Side-chain changes in a minibinder against TetR

The target is the regulatory protein TetR from Actinomycetes: MADDGADRRAPKRQARGERRIAQIIDAAAELFAENGYESVTTNAIAARAGISPGSLYQFFANKDAIVRALTERYVSELSSAHTAALEGDDLAALPLDALVDTVLTPLVEFNRSHRAFKALFARTGMPQTLEQATAPLHQGMLDRITALLVVRSPGTPEQDVRRVALVTVQVVKALMPLAAGTEHEDRAWYDAQLRLVLVSYLAGALGAPGDRAGAR

The starting design is a minibinder of 67 residues: MKVKVIDKNTIELDPSSNFFALFYPQLLAAYIDKLLYKKNGGKDVSFSEFEFVKFEKGIYYYRRKKQ

A model of the two together, with the target as the first chain:
């Protein structure tokens, strides 16, 4: 019996609460991925987590509270992965294939690791009121991608580079399910295809050195 | 992503380096909704109830729509 010092270390009570919260969230994510949001009950989550329903209710009043906690985890993990990738390198100086890898890899890994994400947050349509609310943020983020690309094509009008950035975003959105999914074909092959499509398109569209259009 | 709730009708968004709006608009909305819920004392408030006002020095300003 190893008393690893947990009994003597403060604040062990807070650490146990945090571990239980993580266990509940993990169990919920598994069930949402397996069964979808609507059919999953808090009792099923408690059973999967190996705790009583009463114990679960000490932390979460209902299924929505668990989804809010899962939302926090997803945003935290995705934000941290992008921050690490984007702050660690001068993105403007990277070769195009390295730029694509740096930006894309955290997105692919997130989608592979968090299958409940699609069941909870991915839809083909979005209410118009929500589209209107998010549109200014969408445009601002597109401007930031455009800035990363414009330095690689100084002779290309910024409006044209912005159009290229928009196409790139749409290609990622369209192909991500294949690159991150497991249902139909080898996801590694589709991941490679997504990267190939992006690098080839960007090289051709932006007139990078050695481009196919002859511009330098 | 930083969200500041100035009052019940006003929020400020600093997206920083996060690309949520490009790839994950529904997750972005859920995140904002979660922060609004917490800051409004456990009442559900949707980001779709807000409208954009202005962009200034990296900050997106939103105000709750009048019904």
């Amino acid at each position: 019996m190893a008393d690893d010092g947990a009994d003597r270390r403060a604040p062990k009570r807070q650490a146990r609460g945090e571990r239980r919260i993580a266990q509940i969230i993990d169990a919920a994510a598994e069930l949402f991925a397996e069964n979808g949001y609507e059919s999953v009950t808090t009792n099923a989550i408690a059973a999967r987590a190996g705790i009583s329903p009463g114990s679960l209710y000490q932390f979460f009043a209902n299924k929505d509270a668990i989804v809010r906690a899962l939302t926090e985890r997803y945003v935290s993990e995705l934000s941290s992965a992008h921050t690490a990738a984007l702050e660690g390198d001068d993105l403007a100086a990277l070769p195009l294939d390295a730029l694509v890898d740096t930006v894309l890899t955290p997105l692919v890994e997130f989608n592979r690791s968090h299958r409940a994400f699609k069941a909870l947050f991915a839809r083909t349509g979005m209410p118009q009121t929500l589209e209107q609310a998010t549109a200014p943020l969408h445009q601002g983020m597109l401007d930031r991608i455009t800035a990363l690309l414009v330095v690689r094509s100084p002779g290309t009008p910024e409006q044209d580079v912005r159009r290229v950035a928009l196409v790139t975003v749409q290609v990622v959105k369209a192909l991500m399910p294949l690159a991150a999914g497991t249902e139909h074909e080898d996801r590694a092959w589709y991941d490679a295809q997504l990267r190939l499509v992006l690098v080839s398109y960007l090289a051709g569209a932006l007139g990078a050195p050695g481009d196919r259009a002859g511009a330098r | 992503m930083k969200v500041k709730v100035i009052d019940k009708n006003t929020i400020e968004l600093d997206p920083s380096s996060n690309f949520f709006a490009l790839f994950y608009p529904q997750l972005l909305a859920a995140y904002i909704d979660k922060l609004l819920y917490k800051k409004n004392g456990g009442k559900d408030v949707s980001f779709s109830e807000f409208e954009f006002v202005k962009f200034e020095k990296g900050i997106y300003y939103y105000r709750r729509k009048k019904q």

The site is mostly helical. Its nonpolar surface includes target residues V75, L78, L107, F117, F121, L137, M141, I145 and V169, and it also offers the charged R68, E72 and R144 and a loop running from A122 to M126. The binder meets it mainly with two helices, the first carrying F19 to F23 and the second P25 to Y37, with further contacts from its loops and strands.

Each candidate is made from the running best, which at first is the starting design. All structures and changes in binding described here come from computation, and none has been checked by experiment.

The first candidate carries F20T, in the binder's first helix, where the phenylalanine rests on target V75 and L78. The predicted effect on binding is neutral, and the starting design stays. Threonine only grazes L78, so the ring's contacts appear to contribute little.

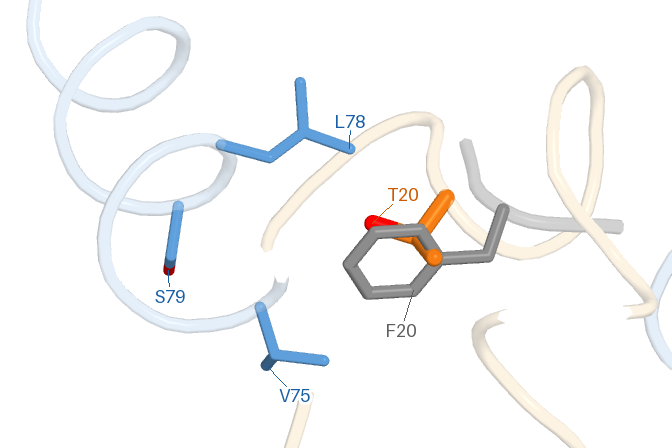
F20T beside target V75, L78 and S79, with the old side chain in gray, the new one in orange and target residues in blue. The close-ups each come from a single predicted structure, whose polar contacts are dashed; some don't hold up in repeat predictions, and the text doesn't count them.

F47H alters a binder loop residue that lies against target A133 and T134. Relative to the running best, it is predicted to make a poorer binder, and F47 is retained. Histidine loses both contacts and just brushes target L130. This small patch probably suits a nonpolar ring better than a polar one, which is costlier to take out of water.

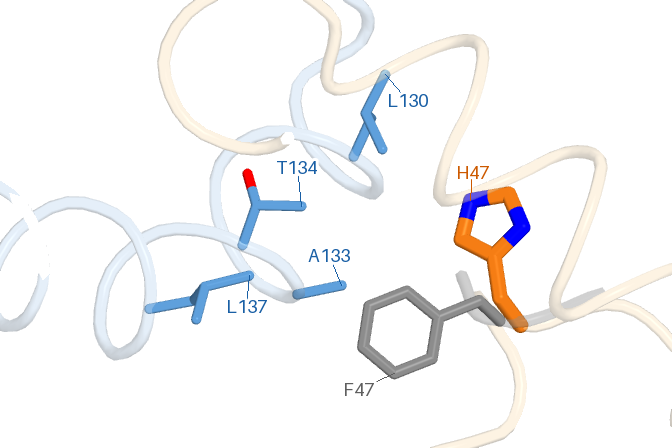
F47H with target L130, A133, T134 and L137.

K34M replaces a lysine in the second helix that touches target R68 and E72 and forms a salt bridge with the latter. The binder with K34M is expected to bind more avidly, and it becomes the running best. Methionine touches the same two residues without the salt bridge. A plausible reading is that a positive charge beside R68 costs more than pairing with E72 repays.

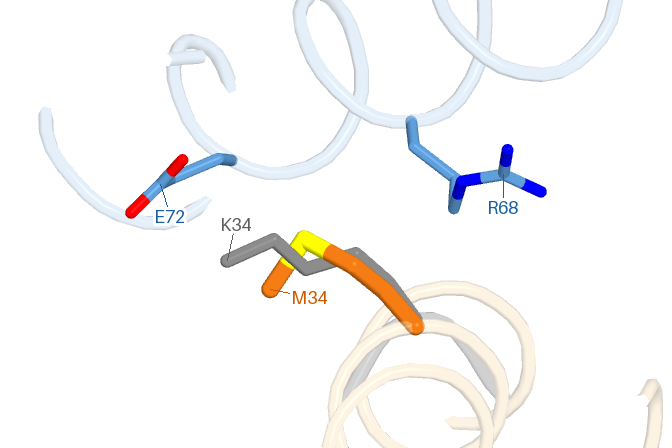
K34M with target R68 and E72.

F19L changes a first-helix residue that sits against target L86 and I145. This variant's affinity is estimated to be higher than that of the running best, so F19L is carried forward with K34M. Leucine contacts target H82 and R144, and its backbone hydrogen-bonds to H82, while binder S16 and N18 also find new partners. The smaller, still nonpolar side chain may let this end of the helix settle more comfortably.

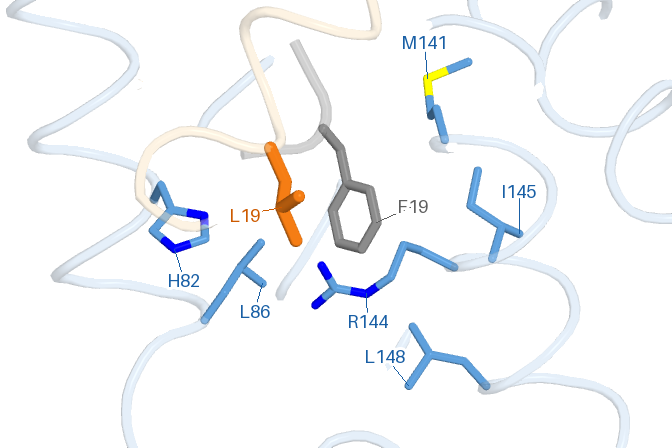
F19L with target H82, L86, M141, R144, I145 and L148.

Y24F removes the hydroxyl from the tyrosine between the binder's helices, which touches target L78, L107 and F117 and hydrogen-bonds to N111. The computed effect on binding is negative, and Y24 stays. Phenylalanine keeps the nonpolar contacts and also touches target F110 and N111, but cannot make the hydrogen bond. That loss may explain the result, at least in this version of the binder.

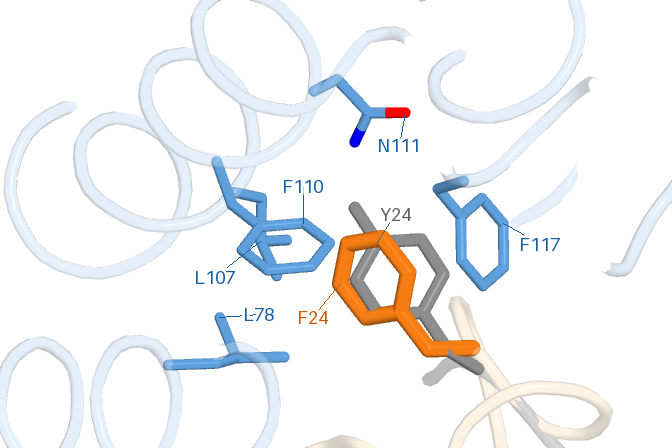
Y24F with target L78, L107, F110, N111 and F117.

The next candidate combines A21I and Y37F. In the running best, A21 of the first helix scarcely reaches target L78, while Y37 of the second lies against target R68 and hydrogen-bonds to it. Together the mutations are predicted to make a better binder, and both join the running best. I21 reaches target L137 and M141, and F37 stays against R68 without the hydrogen bond. Added nonpolar packing at position 21 is an attractive explanation, but neither mutation is tested alone, so the credit cannot be assigned.

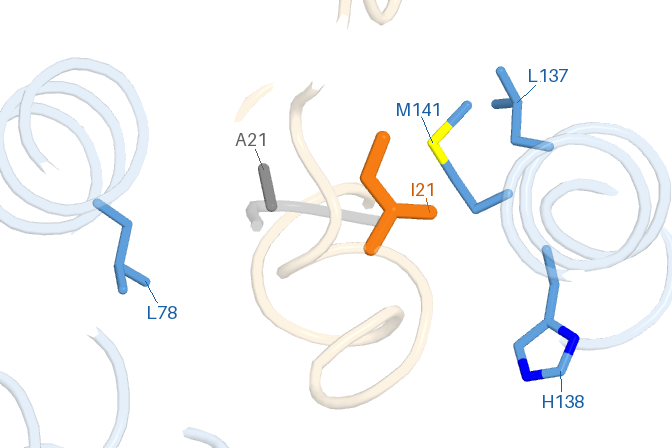
A21I with target L78, L137, H138 and M141.

F20W and Y24F are now made together. Binder F20 touches target V75 and L78, and Y24 touches target F117 and hydrogen-bonds to N111. The double mutant is expected to bind about as avidly as the running best and is not adopted. Tryptophan keeps the old contacts, adds target H82 and hydrogen-bonds to S79, while F24 gives up the bond to N111. Gains at one position might offset a loss at the other, or the hydroxyl might matter less in this background.

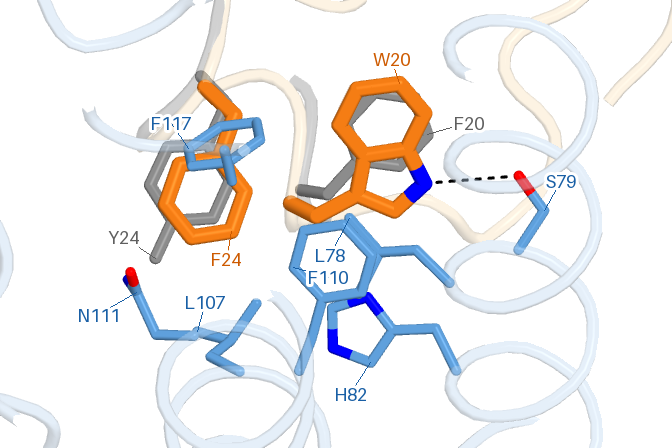
F20W and Y24F with target L78, S79, H82, L107, F110, N111 and F117.

F20W alone replaces the same ring on target V75 and L78 while leaving binder Y24 intact. Its affinity is estimated to be close to that of the running best, which is unchanged. Tryptophan again hydrogen-bonds to target S79 and, through its backbone, to H82, but binder I21 and L22 lose interactions with target L137 and H138, respectively. Position 20 seems tolerant of size. Since tryptophan brings no net gain alone, the idea that it compensates for Y24F remains doubtful.

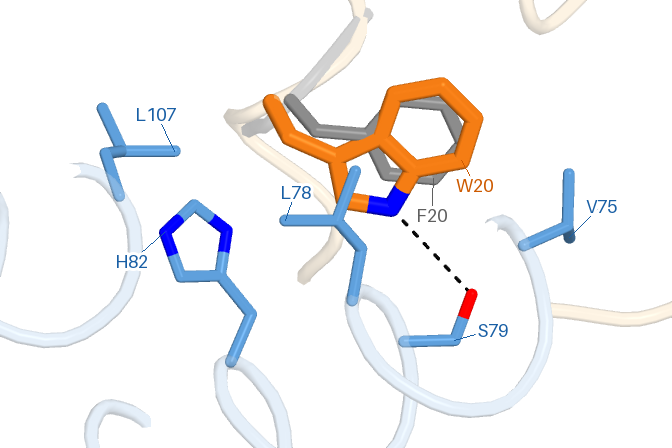
F20W with target V75, L78, S79, H82 and L107.

S48E puts a negative charge at a binder loop position touching target T129 and L130. The modelled effect on binding is neutral, and serine stays. Glutamate keeps both contacts and adds a hydrogen bond to T129, which probably does little more than replace bonds to water.

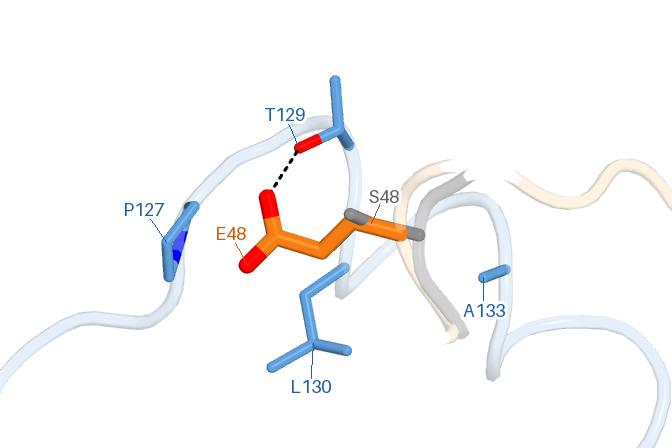
S48E with target P127, T129, L130 and A133.

K8E reverses the charge of a binder loop residue that has no consistent contact with the target. It is predicted to make an equivalent binder and is not kept. Glutamate finds no lasting partner either, as befits a position away from the interface.

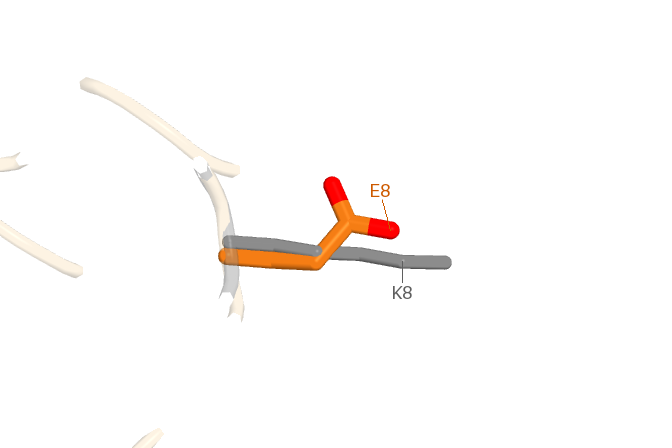
K8E, with no target residue near enough to be drawn.

Q26N shortens a second-helix side chain that lies on target F121 and M126 and hydrogen-bonds to the backbone of R123 and G125. The binder with Q26N is expected to bind about as avidly as the running best, so Q26 remains. Asparagine keeps the packing and bonds to the backbone of F121 instead. This stretch of the target apparently offers partners for an amide of either length.

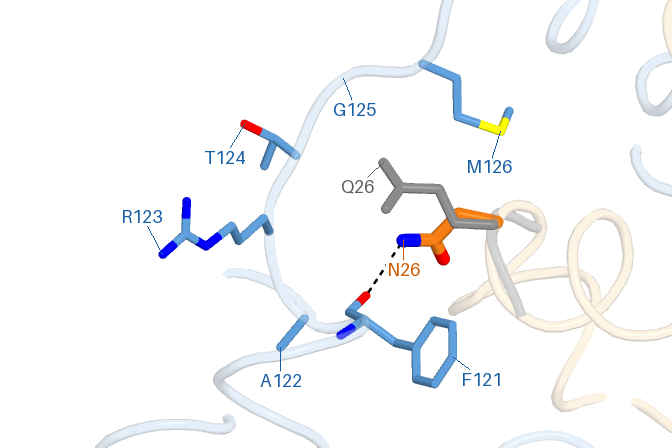
Q26N with target F121, A122, R123, T124, G125 and M126.

S17N changes a loop residue ahead of the first helix that only skims target H82, L86 and R144. The variant's estimated affinity is close to that of the running best, and it is set aside. Asparagine makes firmer contact with L86, but a polar amide probably gains little from a leucine.

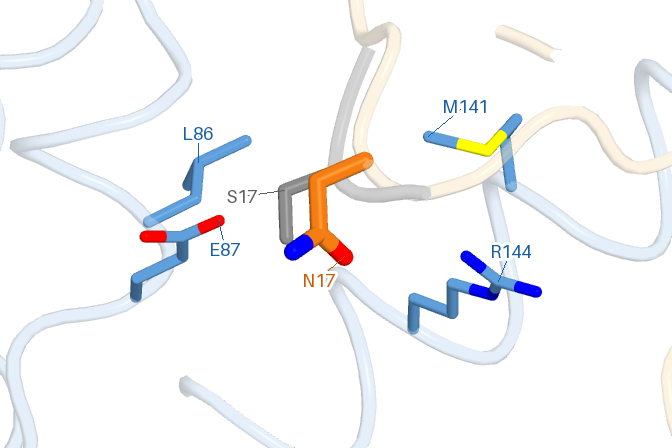
S17N with target L86, E87, M141 and R144.

M34S puts a small polar residue in place of the methionine lying against target R68 and E72. The predicted effect on binding is neutral, and M34 stays. Serine still touches R68 and hydrogen-bonds to E72. This suggests that the earlier gain from K34M owes more to removing lysine than to methionine's bulk.

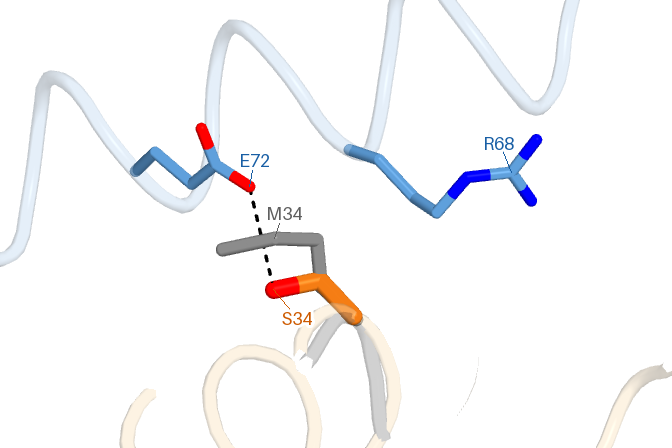
M34S with target R68 and E72.

L27P alters a second-helix leucine nestled among target T71, Y74, V75, F117 and F121. Relative to the running best, it is computed to make a poorer binder and is dropped. Proline retains only F117 and F121. The lost packing is a likely cause, and proline, which lacks a backbone amide hydrogen, may also disturb the helix.

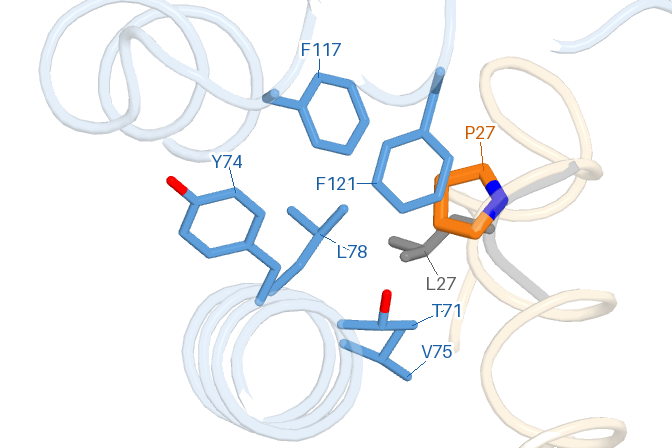
L27P with target T71, Y74, V75, L78, F117 and F121.

I21N exchanges the isoleucine on target L137 and M141 for a polar residue of similar size. This binder is expected to bind far less avidly than the running best, and I21 stays. Asparagine holds no stable contact, and nearby binder residues P15, L19 and L22 each lose an interaction. The nonpolar patch seems to accommodate an amide badly. This supports the importance of position 21, though it does not isolate the earlier effect of A21I.

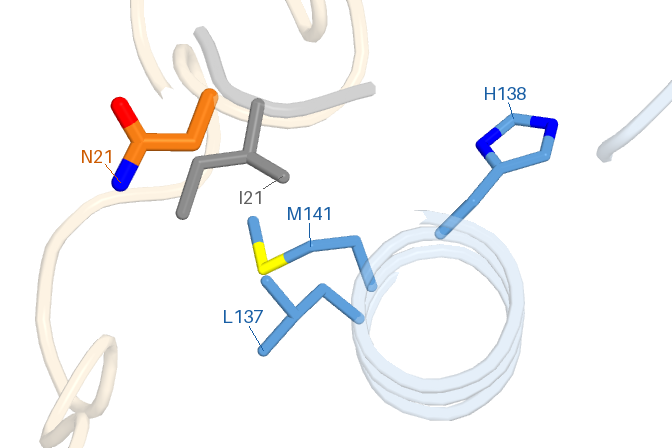
I21N with target L137, H138 and M141.

D44E lengthens an acidic binder loop residue that is just within reach of target R68. Its affinity is estimated to be close to that of the running best, and D44 is retained. Glutamate forms a salt bridge with R68 but also approaches the target's D64, so attraction and repulsion may cancel.

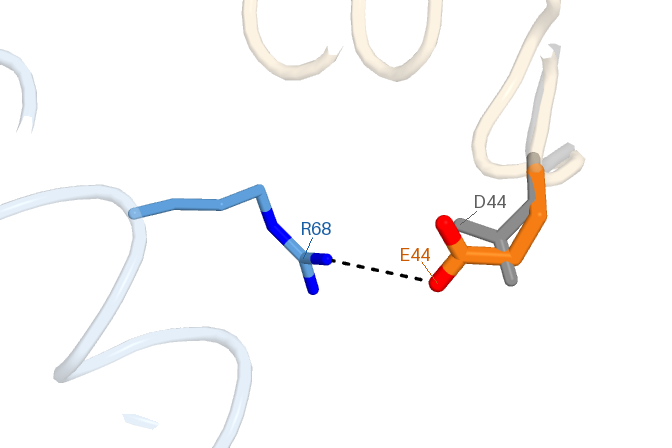
D44E with target R68.

Another candidate pairs F23I with L27K. In the first helix, F23 contacts target L107, V169, V172 and K173, and in the second, L27 contacts target T71, Y74, V75, F117 and F121. The predicted effect on binding is strongly negative, and neither mutation is kept. The binder can no longer be placed reliably on the target, so new contacts cannot be described. Burying a charge and removing a large ring could each be damaging, and their effects cannot be separated here.

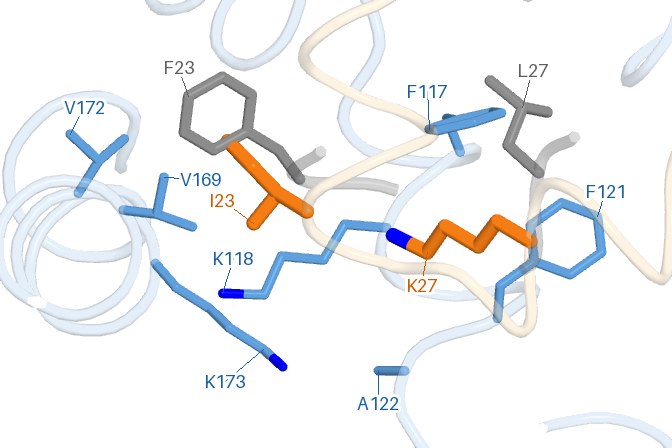
F23I and L27K with target F117, K118, F121, A122, V169, V172 and K173.

M34H returns to the methionine that touches target R68 and E72. It is predicted to make an equivalent binder, and the running best stands. Histidine contacts R68 and hydrogen-bonds to E72, while binder K38 loses its salt bridge to E72. Histidine is mostly uncharged at neutral pH, so the result fits the view that this position accepts varied neutral side chains.

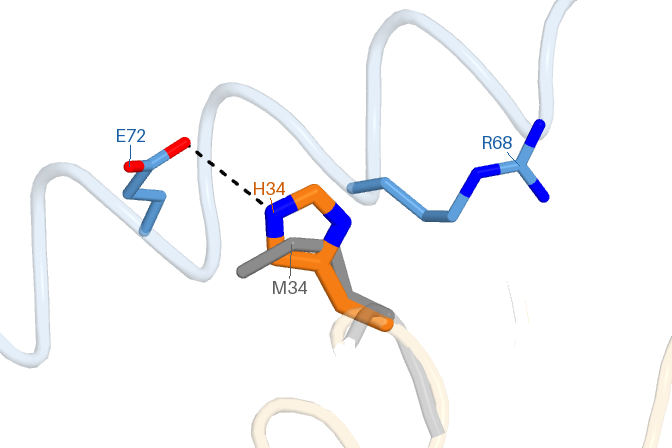
M34H with target R68 and E72.

The best design overall carries F19L, A21I, K34M and Y37F. It is predicted to bind far better than the starting design, and its interface is modelled with confidence.

Its sequence is: MKVKVIDKNTIELDPSSNLFILFYPQLLAAYIDMLLFKKNGGKDVSFSEFEFVKFEKGIYYYRRKKQ

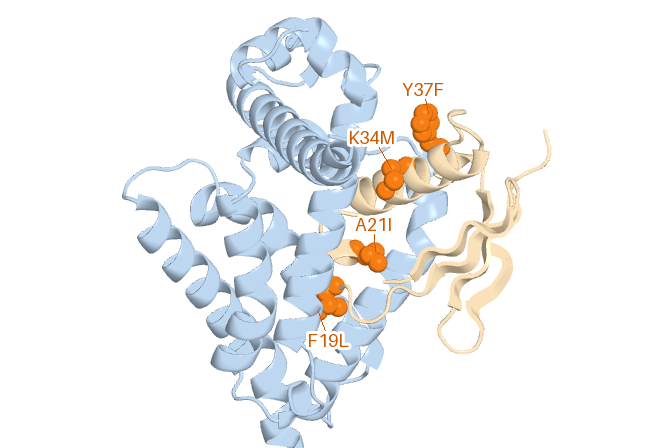
The whole final complex, with the target in pale blue, the binder in pale orange and the side chains that differ from the start as orange spheres.

The predictions favor a binder that covers this target's nonpolar surface with nonpolar side chains from both helices. Leucine is preferred to phenylalanine at binder position 19, where it finally rests on target L86, V103 and I145. Isoleucine suits position 21 against target L137 and M141, and leucine suits position 27 among target Y74, V75, F117 and F121. Binder L22 and F23 also pack extensively, although neither is mutated alone. In the binder's loops, phenylalanine is favored over histidine at 47, and tyrosine, with its hydrogen bond to target N111, is the safer choice at 24.

Beside target R68 and E72, the predictions favor a neutral residue over lysine at binder position 34, with methionine, serine and histidine about equal. Binder positions 8, 17, 20, 26, 44 and 48 tolerate the substitutions tried, and extra hydrogen bonds or a salt bridge among them bring no predicted gain. The changes to avoid are a polar side chain at 21, proline at 27, and lysine at 27 combined with loss of the ring at 23.